# Fitting a minibinder to a fungal glutathione transferase

The surface this binder covers has three parts: a helical patch with exposed threonine and lysine, a pair of neighboring arginines, and a stretch rich in aromatic and other nonpolar side chains. It belongs to a glutathione transferase from Agaricomycetes. All structures and binding effects here are computed, and only experiments could confirm them.

Target sequence: MVKLYGFSTSTCTRLVALVCKEKEIPYELISVDLTKGEQKLPGFVEKQPFGQVPYIDDDGFILYESRAIARYLSKKYSNQGTSLIPTDPQAEALFEQAASVELTNFSSFVAPICVEKVFKPRRGLQTNEDKVNELLTALAPKLDTYEVILGKQQYLAGDDVTLADLSHLPYGTMFNQIYGELFESRPNVARWWKAISNRPSWLAVKGGA

Starting binder, 66 residues: GPEDLSEEWFEVFSFEQLLNIGRVRYAKKYGLDPSSPEPSEEQLVDFLNTPDGRDAVGDVLYDVMF

Structure prediction before any mutation:
């Protein structure tokens, strides 16, 4: 049984839990209490040297980095649940292209916006609205490009959902709560977002892994 | 008590979780070891309202959210 060492509400822990739901992989959440600093204990750091959640223990195989874990599980359990990574070499390359797009053209803008709009106020700091506006201005043409891509195909890597689409869910959900009009004003993005964000796998874990 | 802490923190953390965050950073700041007397709830609430305490909550919040 896959043991998921994580914190139930952590965005990265929920990404791994999401993949387990999609692949129909039974897992056990082993709670690592971030509020007690358990991720900094020597026993934890021996498994995850950056002192961060999550990591998995798959019958003695230790792996950290949520995107790496997601790929590992998707490939190991390729014969069950949703197919998340194509096996054809060209289709797999298009998947990797879309996964890189998520990191470099979506999360690289959305994560700093969430720092300014969500994290800073909760720490008692003032949002830098000029920085948010600069990031939104840079993000807007990226979403326009998403709109064109999604007008030609159902998902970012082709006509089938992949891990590249699903990787948008943790940060995208947070972003959409603040700036939902940016997705809604782009019909193909809106259709795509509605399709992935209403998947039973995400609904099962969005409140906690 | 809980009324002395930032209301926004309770969107993510319970009061007990906030005391845990405070206890960890308090122990590190003052060089406490496991044999040291634990800080009182009042001491932890007061500490959480200092810059070091707010920084500790922010660090854990960042790890949860990002």

The binder's second helix lies against target T35 and K36. Its first and fourth helices meet target R122 and R123, and its last three residues reach target F7, T11, Y171 and their neighbors.

Each mutant is built from and compared with the parent sequence, the best design so far. Residues belong to the binder unless marked as the target's.

## N20→R/I21→V

N20→R/I21→V is predicted to be strongly deleterious. In the parent's second helix, N20 rests against target T35 and K36, while I21 touches that threonine and shares a backbone hydrogen bond with it. The mutant cannot be placed reliably. Arginine may be repelled by the lysine, or valine may be too short, but the two effects cannot be separated.

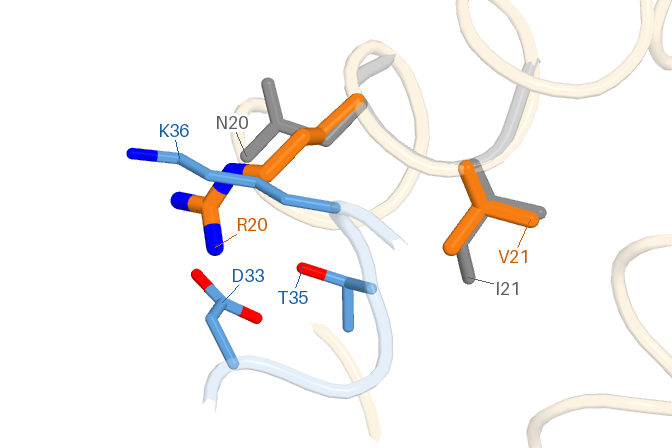
N20→R/I21→V laid onto the parent's pose near target D33, T35 and K36, with old side chains gray, new ones orange and target residues blue. The close-ups each come from a single predicted structure, whose polar contacts are dashed; the discussion ignores those that don't recur across predictions.

## V64→I/M65→Y

Computed binding goes up with V64→I/M65→Y, at the end of the fourth helix. I64 stays against target F7 and keeps its backbone bond to target T11, trading contact with target T9 for a backbone hydrogen bond to target S10.

Where methionine touches target V118 and M174, Y65 meets target T11, F119 and M174 and adds a backbone bond to target Y171. A ring plausibly suits these aromatic neighbors, though either replacement could drive the gain. Both are carried forward.

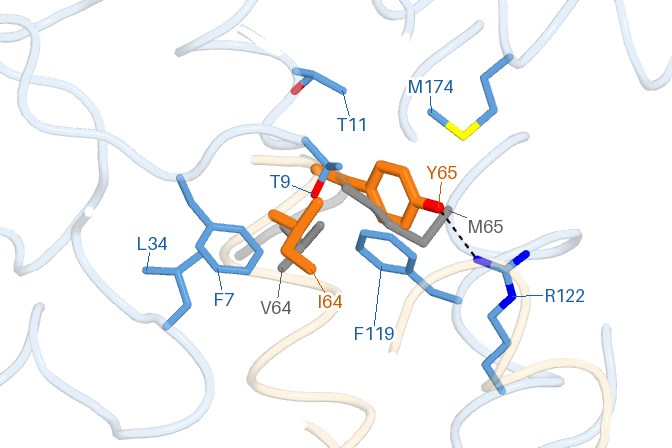
V64→I/M65→Y among target F7, T11, F119 and M174.

## Y30→H/R54→Y

The pair Y30→H/R54→Y is predicted to be beneficial. Position 30, in the second helix, makes no lasting target contact with either side chain. In the fourth helix, R54 only grazes the target's arginine pair, whereas Y54 settles against target R123 and G124. Removing a positive charge here may ease repulsion. Although E8 loses contact with target R122, both replacements join the parent sequence.

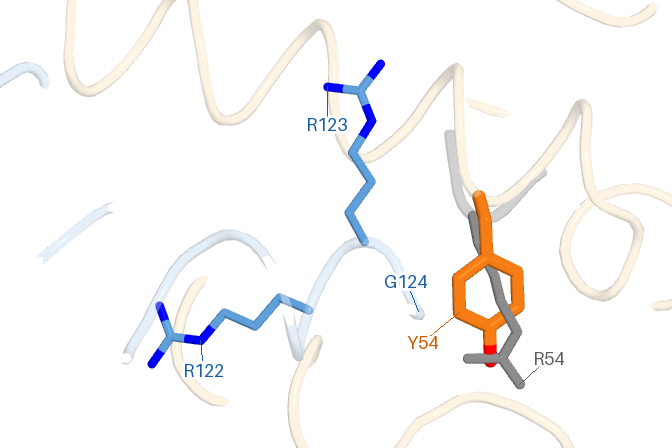
R54→Y beside target R122, R123 and G124.

## S6→P/V12→W

With S6→P/V12→W, computed binding goes up. V12, in the first helix, hardly reaches target R122, while the much larger tryptophan rests on target V118 and probably buries more nonpolar surface. E8 regains target R122, and I64 adds a backbone bond to target T11. Loop position 6 has no steady contact before or after, though proline could help by stiffening it. Both replacements are kept.

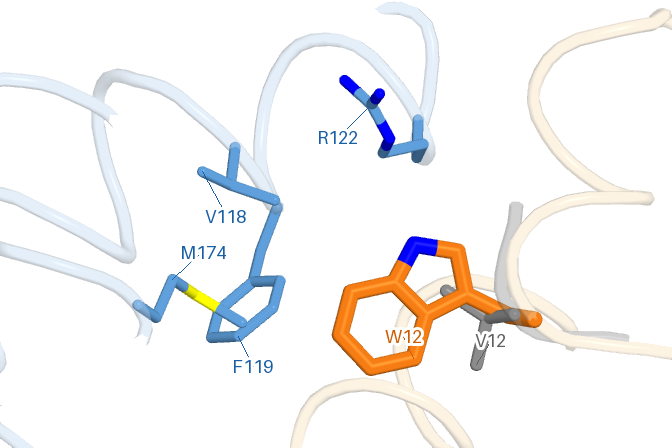
V12→W with target V118, F119, R122 and M174.

## W12→V/Q17→T

Computed binding goes down sharply for W12→V/Q17→T. This mutant removes the ring lying on target V118 and shortens a second-helix side chain touching target T35. No dependable bound structure emerges, so lost packing is only a likely explanation.

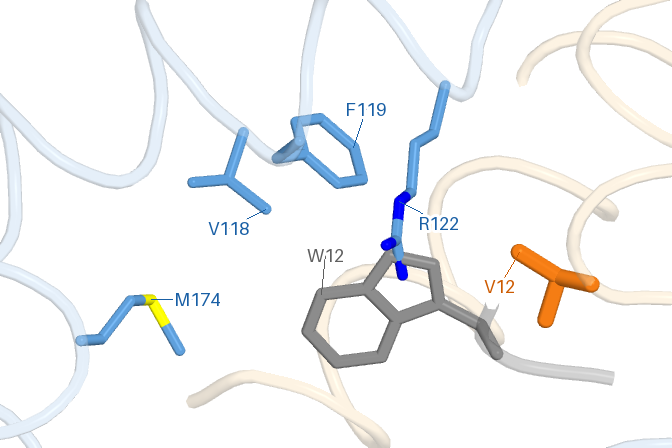
W12→V near target V118, F119, R122 and M174.

## S40→T/D55→E

S40→T/D55→E is predicted to be deleterious. Loop position 40 remains without steady contact. In the fourth helix, E55 preserves the aspartate's salt bridge to target R123, but the backbone hydrogen bonds from positions 55 and 58 to that arginine disappear, and contacts shift around I64 and Y65. Glutamate's extra carbon may supply the same charge at a less suitable distance.

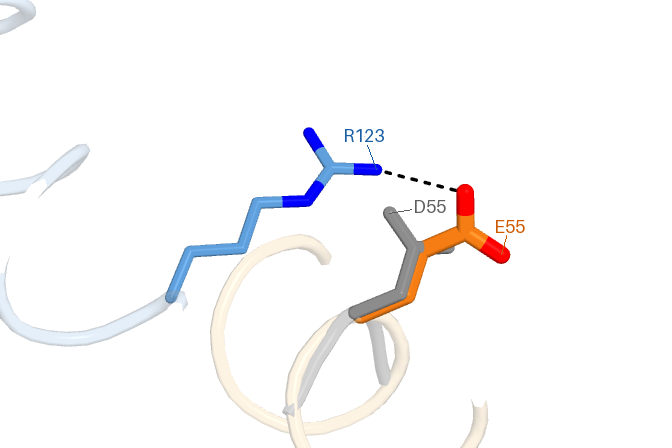
D55→E beside target R123.

## I21→H/D55→W

For I21→H/D55→W, the predicted effect is strongly deleterious. Histidine puts a polar ring where isoleucine fits against target T35, and tryptophan cannot reproduce the salt bridge to target R123. Either could disrupt the interface, but the mutant's placement is too uncertain to show new contacts.

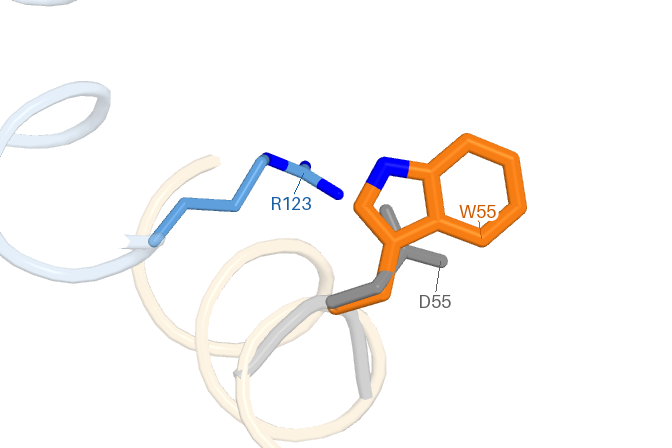
D55→W laid onto the parent's pose next to target R123.

## E8→R/N20→E

E8→R/N20→E sends computed binding far down, leaving no trustworthy pose. E8 sits against target R122, so reversing its charge may cause repulsion. Glutamate at position 20 might seem a good partner for target K36, which the asparagine touches, but any such benefit is invisible in this pair.

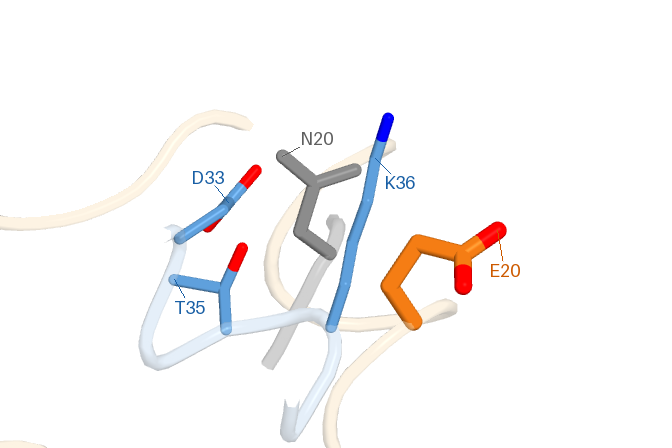
N20→E near target D33, T35 and K36.

## N20→H/Y65→F

The N20→H/Y65→F mutant is predicted to be deleterious. H20 retains contact with target T35 and K36. In the current parent, Y65 lies among target A111, C114, F119, Y171 and M174; phenylalanine packs against target T11, F119 and M174 and gains a backbone bond to target Y171. G58 also loses its bond to target R123. The tyrosine hydroxyl may help seat the ring, though histidine could equally be responsible.

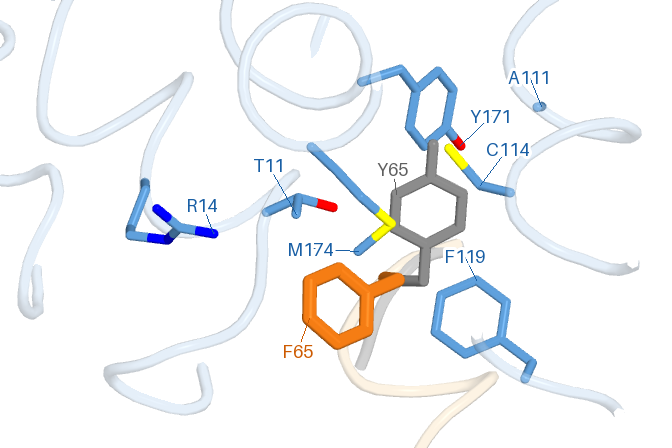
Y65→F among target T11, A111, C114, F119, Y171 and M174.

## L61→I/F66→V

Computed binding goes down steeply with L61→I/F66→V. I61, in the fourth helix, keeps target R122 and adds target F119. The terminal F66 covers target A111, V115 and Y171, but valine leaves that patch and merely brushes other residues. Losing the ring looks like the larger cost, although W9, D55 and G58 also lose contacts with the target's arginine pair.

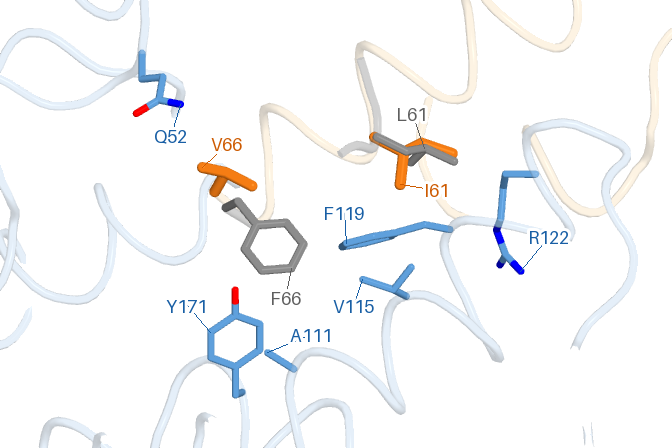
L61→I/F66→V with target A111, V115, F119, R122 and Y171.

## G58→D/I64→H

G58→D/I64→H is predicted to be highly deleterious, and its bound arrangement is unresolved. G58 makes a backbone hydrogen bond to target R123, where an added side chain may crowd the fit despite its attractive charge. Histidine may also be too polar to replace isoleucine against target F7.

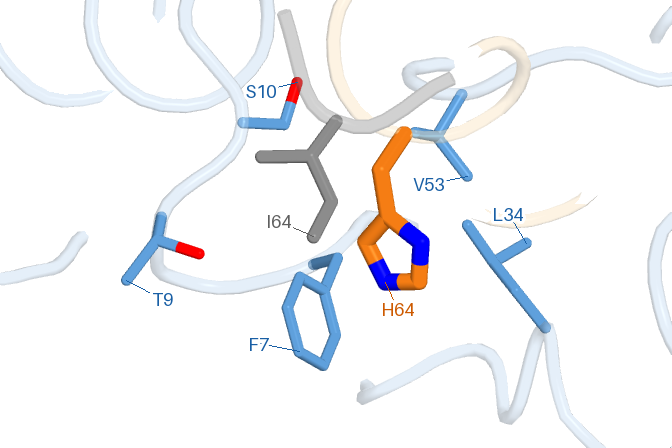
I64→H near target F7, T9, S10 and L34.

## W12→V/Y65→L

With W12→V/Y65→L, computed binding goes down by a wide margin. Valine gives up target V118 and scarcely reaches target R122. Leucine holds target F119, Y171 and M174 but loses target A111 and C114. Backbone bonds from D55 and G58 to target R123 vanish too. The smaller side chains probably fill this region less well, with neither one's share isolated.

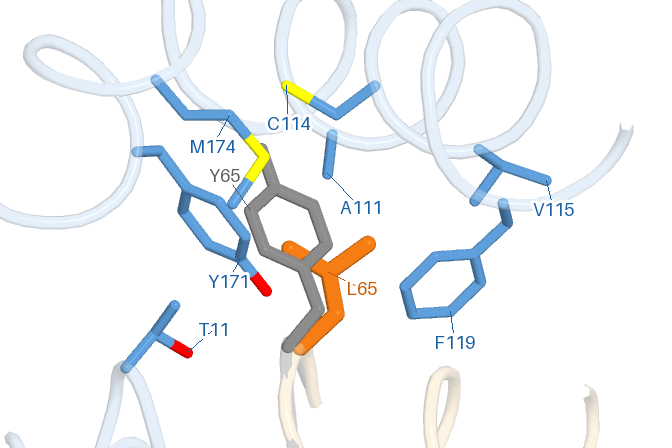
Y65→L among target A111, C114, F119, Y171 and M174.

## D59→Y/D63→S

A strongly deleterious effect is predicted for D59→Y/D63→S. In the parent's fourth helix, D59 forms a salt bridge with target R123 and D63 hydrogen-bonds to target Q39. Both interactions go: tyrosine only skims target K40 and R123, and serine only skims target L34. The loss of these polar partnerships plausibly explains the drop.

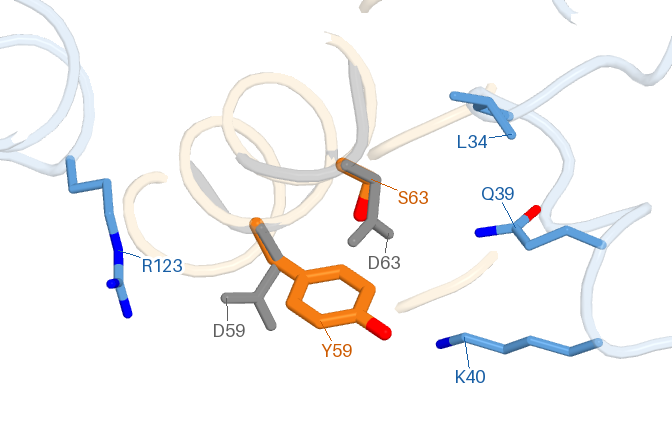
D59→Y/D63→S with target L34, Q39, K40 and R123.

## Q17→H/D63→M

Q17→H/D63→M takes computed binding down substantially, and no reliable complex results. Methionine cannot stand in for aspartate's hydrogen bond to target Q39, while histidine may fit against target T35 less easily than flexible glutamine.

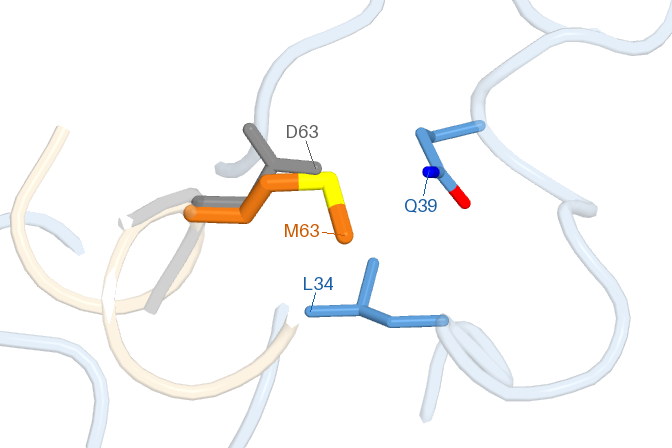
D63→M beside target L34 and Q39.

## W9→Y/Q17→Y

The prediction for W9→Y/Q17→Y is strongly deleterious. W9, in the first helix, lies against target R122 and hydrogen-bonds to its backbone. Tyrosine would put its donor elsewhere, and at position 17 it may crowd target T35. Without a credible pose, both explanations remain tentative.

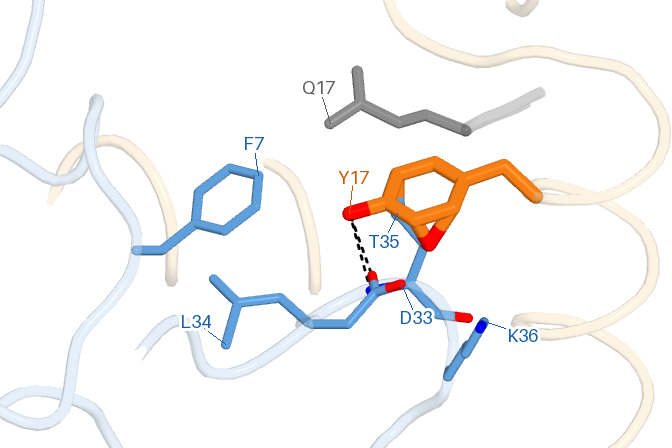
Q17→Y near target F7, L34, T35 and K36.

## V24→A/I64→V

Computed binding goes down with V24→A/I64→V. Alanine in the second helix no longer reaches target K36. V64 still touches target F7 and keeps the backbone-to-backbone bond with target T11, but loses the additional bond to that threonine. Trimming either side chain may loosen the fit.

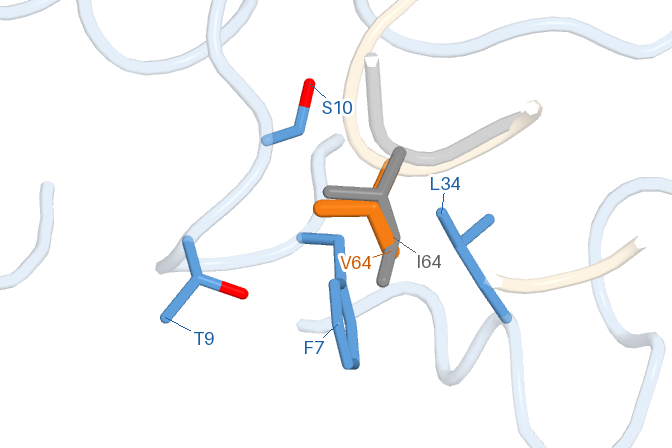
I64→V with target F7, T9, S10 and L34.

## The resulting design

The best design carries S6→P/V12→W/Y30→H/R54→Y/V64→I/M65→Y. Its predicted binding is far better than the starting binder's, and its interface is modelled with confidence.

Final sequence: GPEDLPEEWFEWFSFEQLLNIGRVRYAKKHGLDPSSPEPSEEQLVDFLNTPDGYDAVGDVLYDIYF

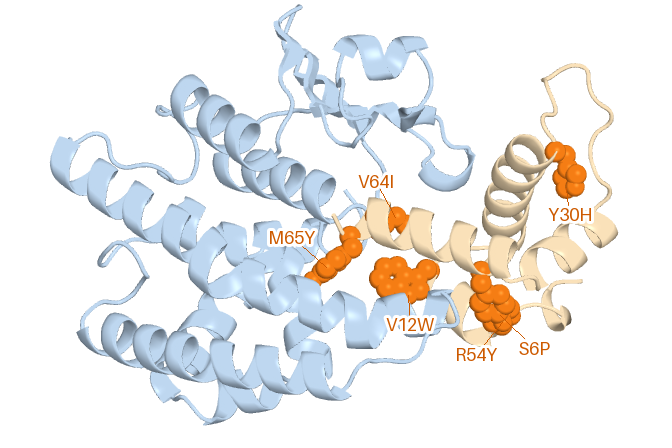
The final complex, with the target pale blue, the binder pale orange and side chains that differ from the start as orange spheres.

## What this target wants

The predictions favor large rings on the nonpolar surface: W12 on target V118, Y65 among target F119, Y171 and M174, and F66 on target A111 and V115. Nearby, they favor a branched nonpolar residue, I64, on target F7.

Around target R123, they favor short acids at 55 and 59, glycine at 58 and an uncharged ring at 54. E8, W9, E11 and L61 surround target R122, and D63 supplies a hydrogen bond to target Q39. Against target T35 and K36, no mutant improves on polar Q17 and N20 with nonpolar I21 and V24.

Because replacements come in pairs, these preferences are inferences. Taken together, the predictions argue against shrinking the interface rings, removing the aspartates, adding positive charge beside the target's basic residues, or putting bulky rings on the second helix's contact face.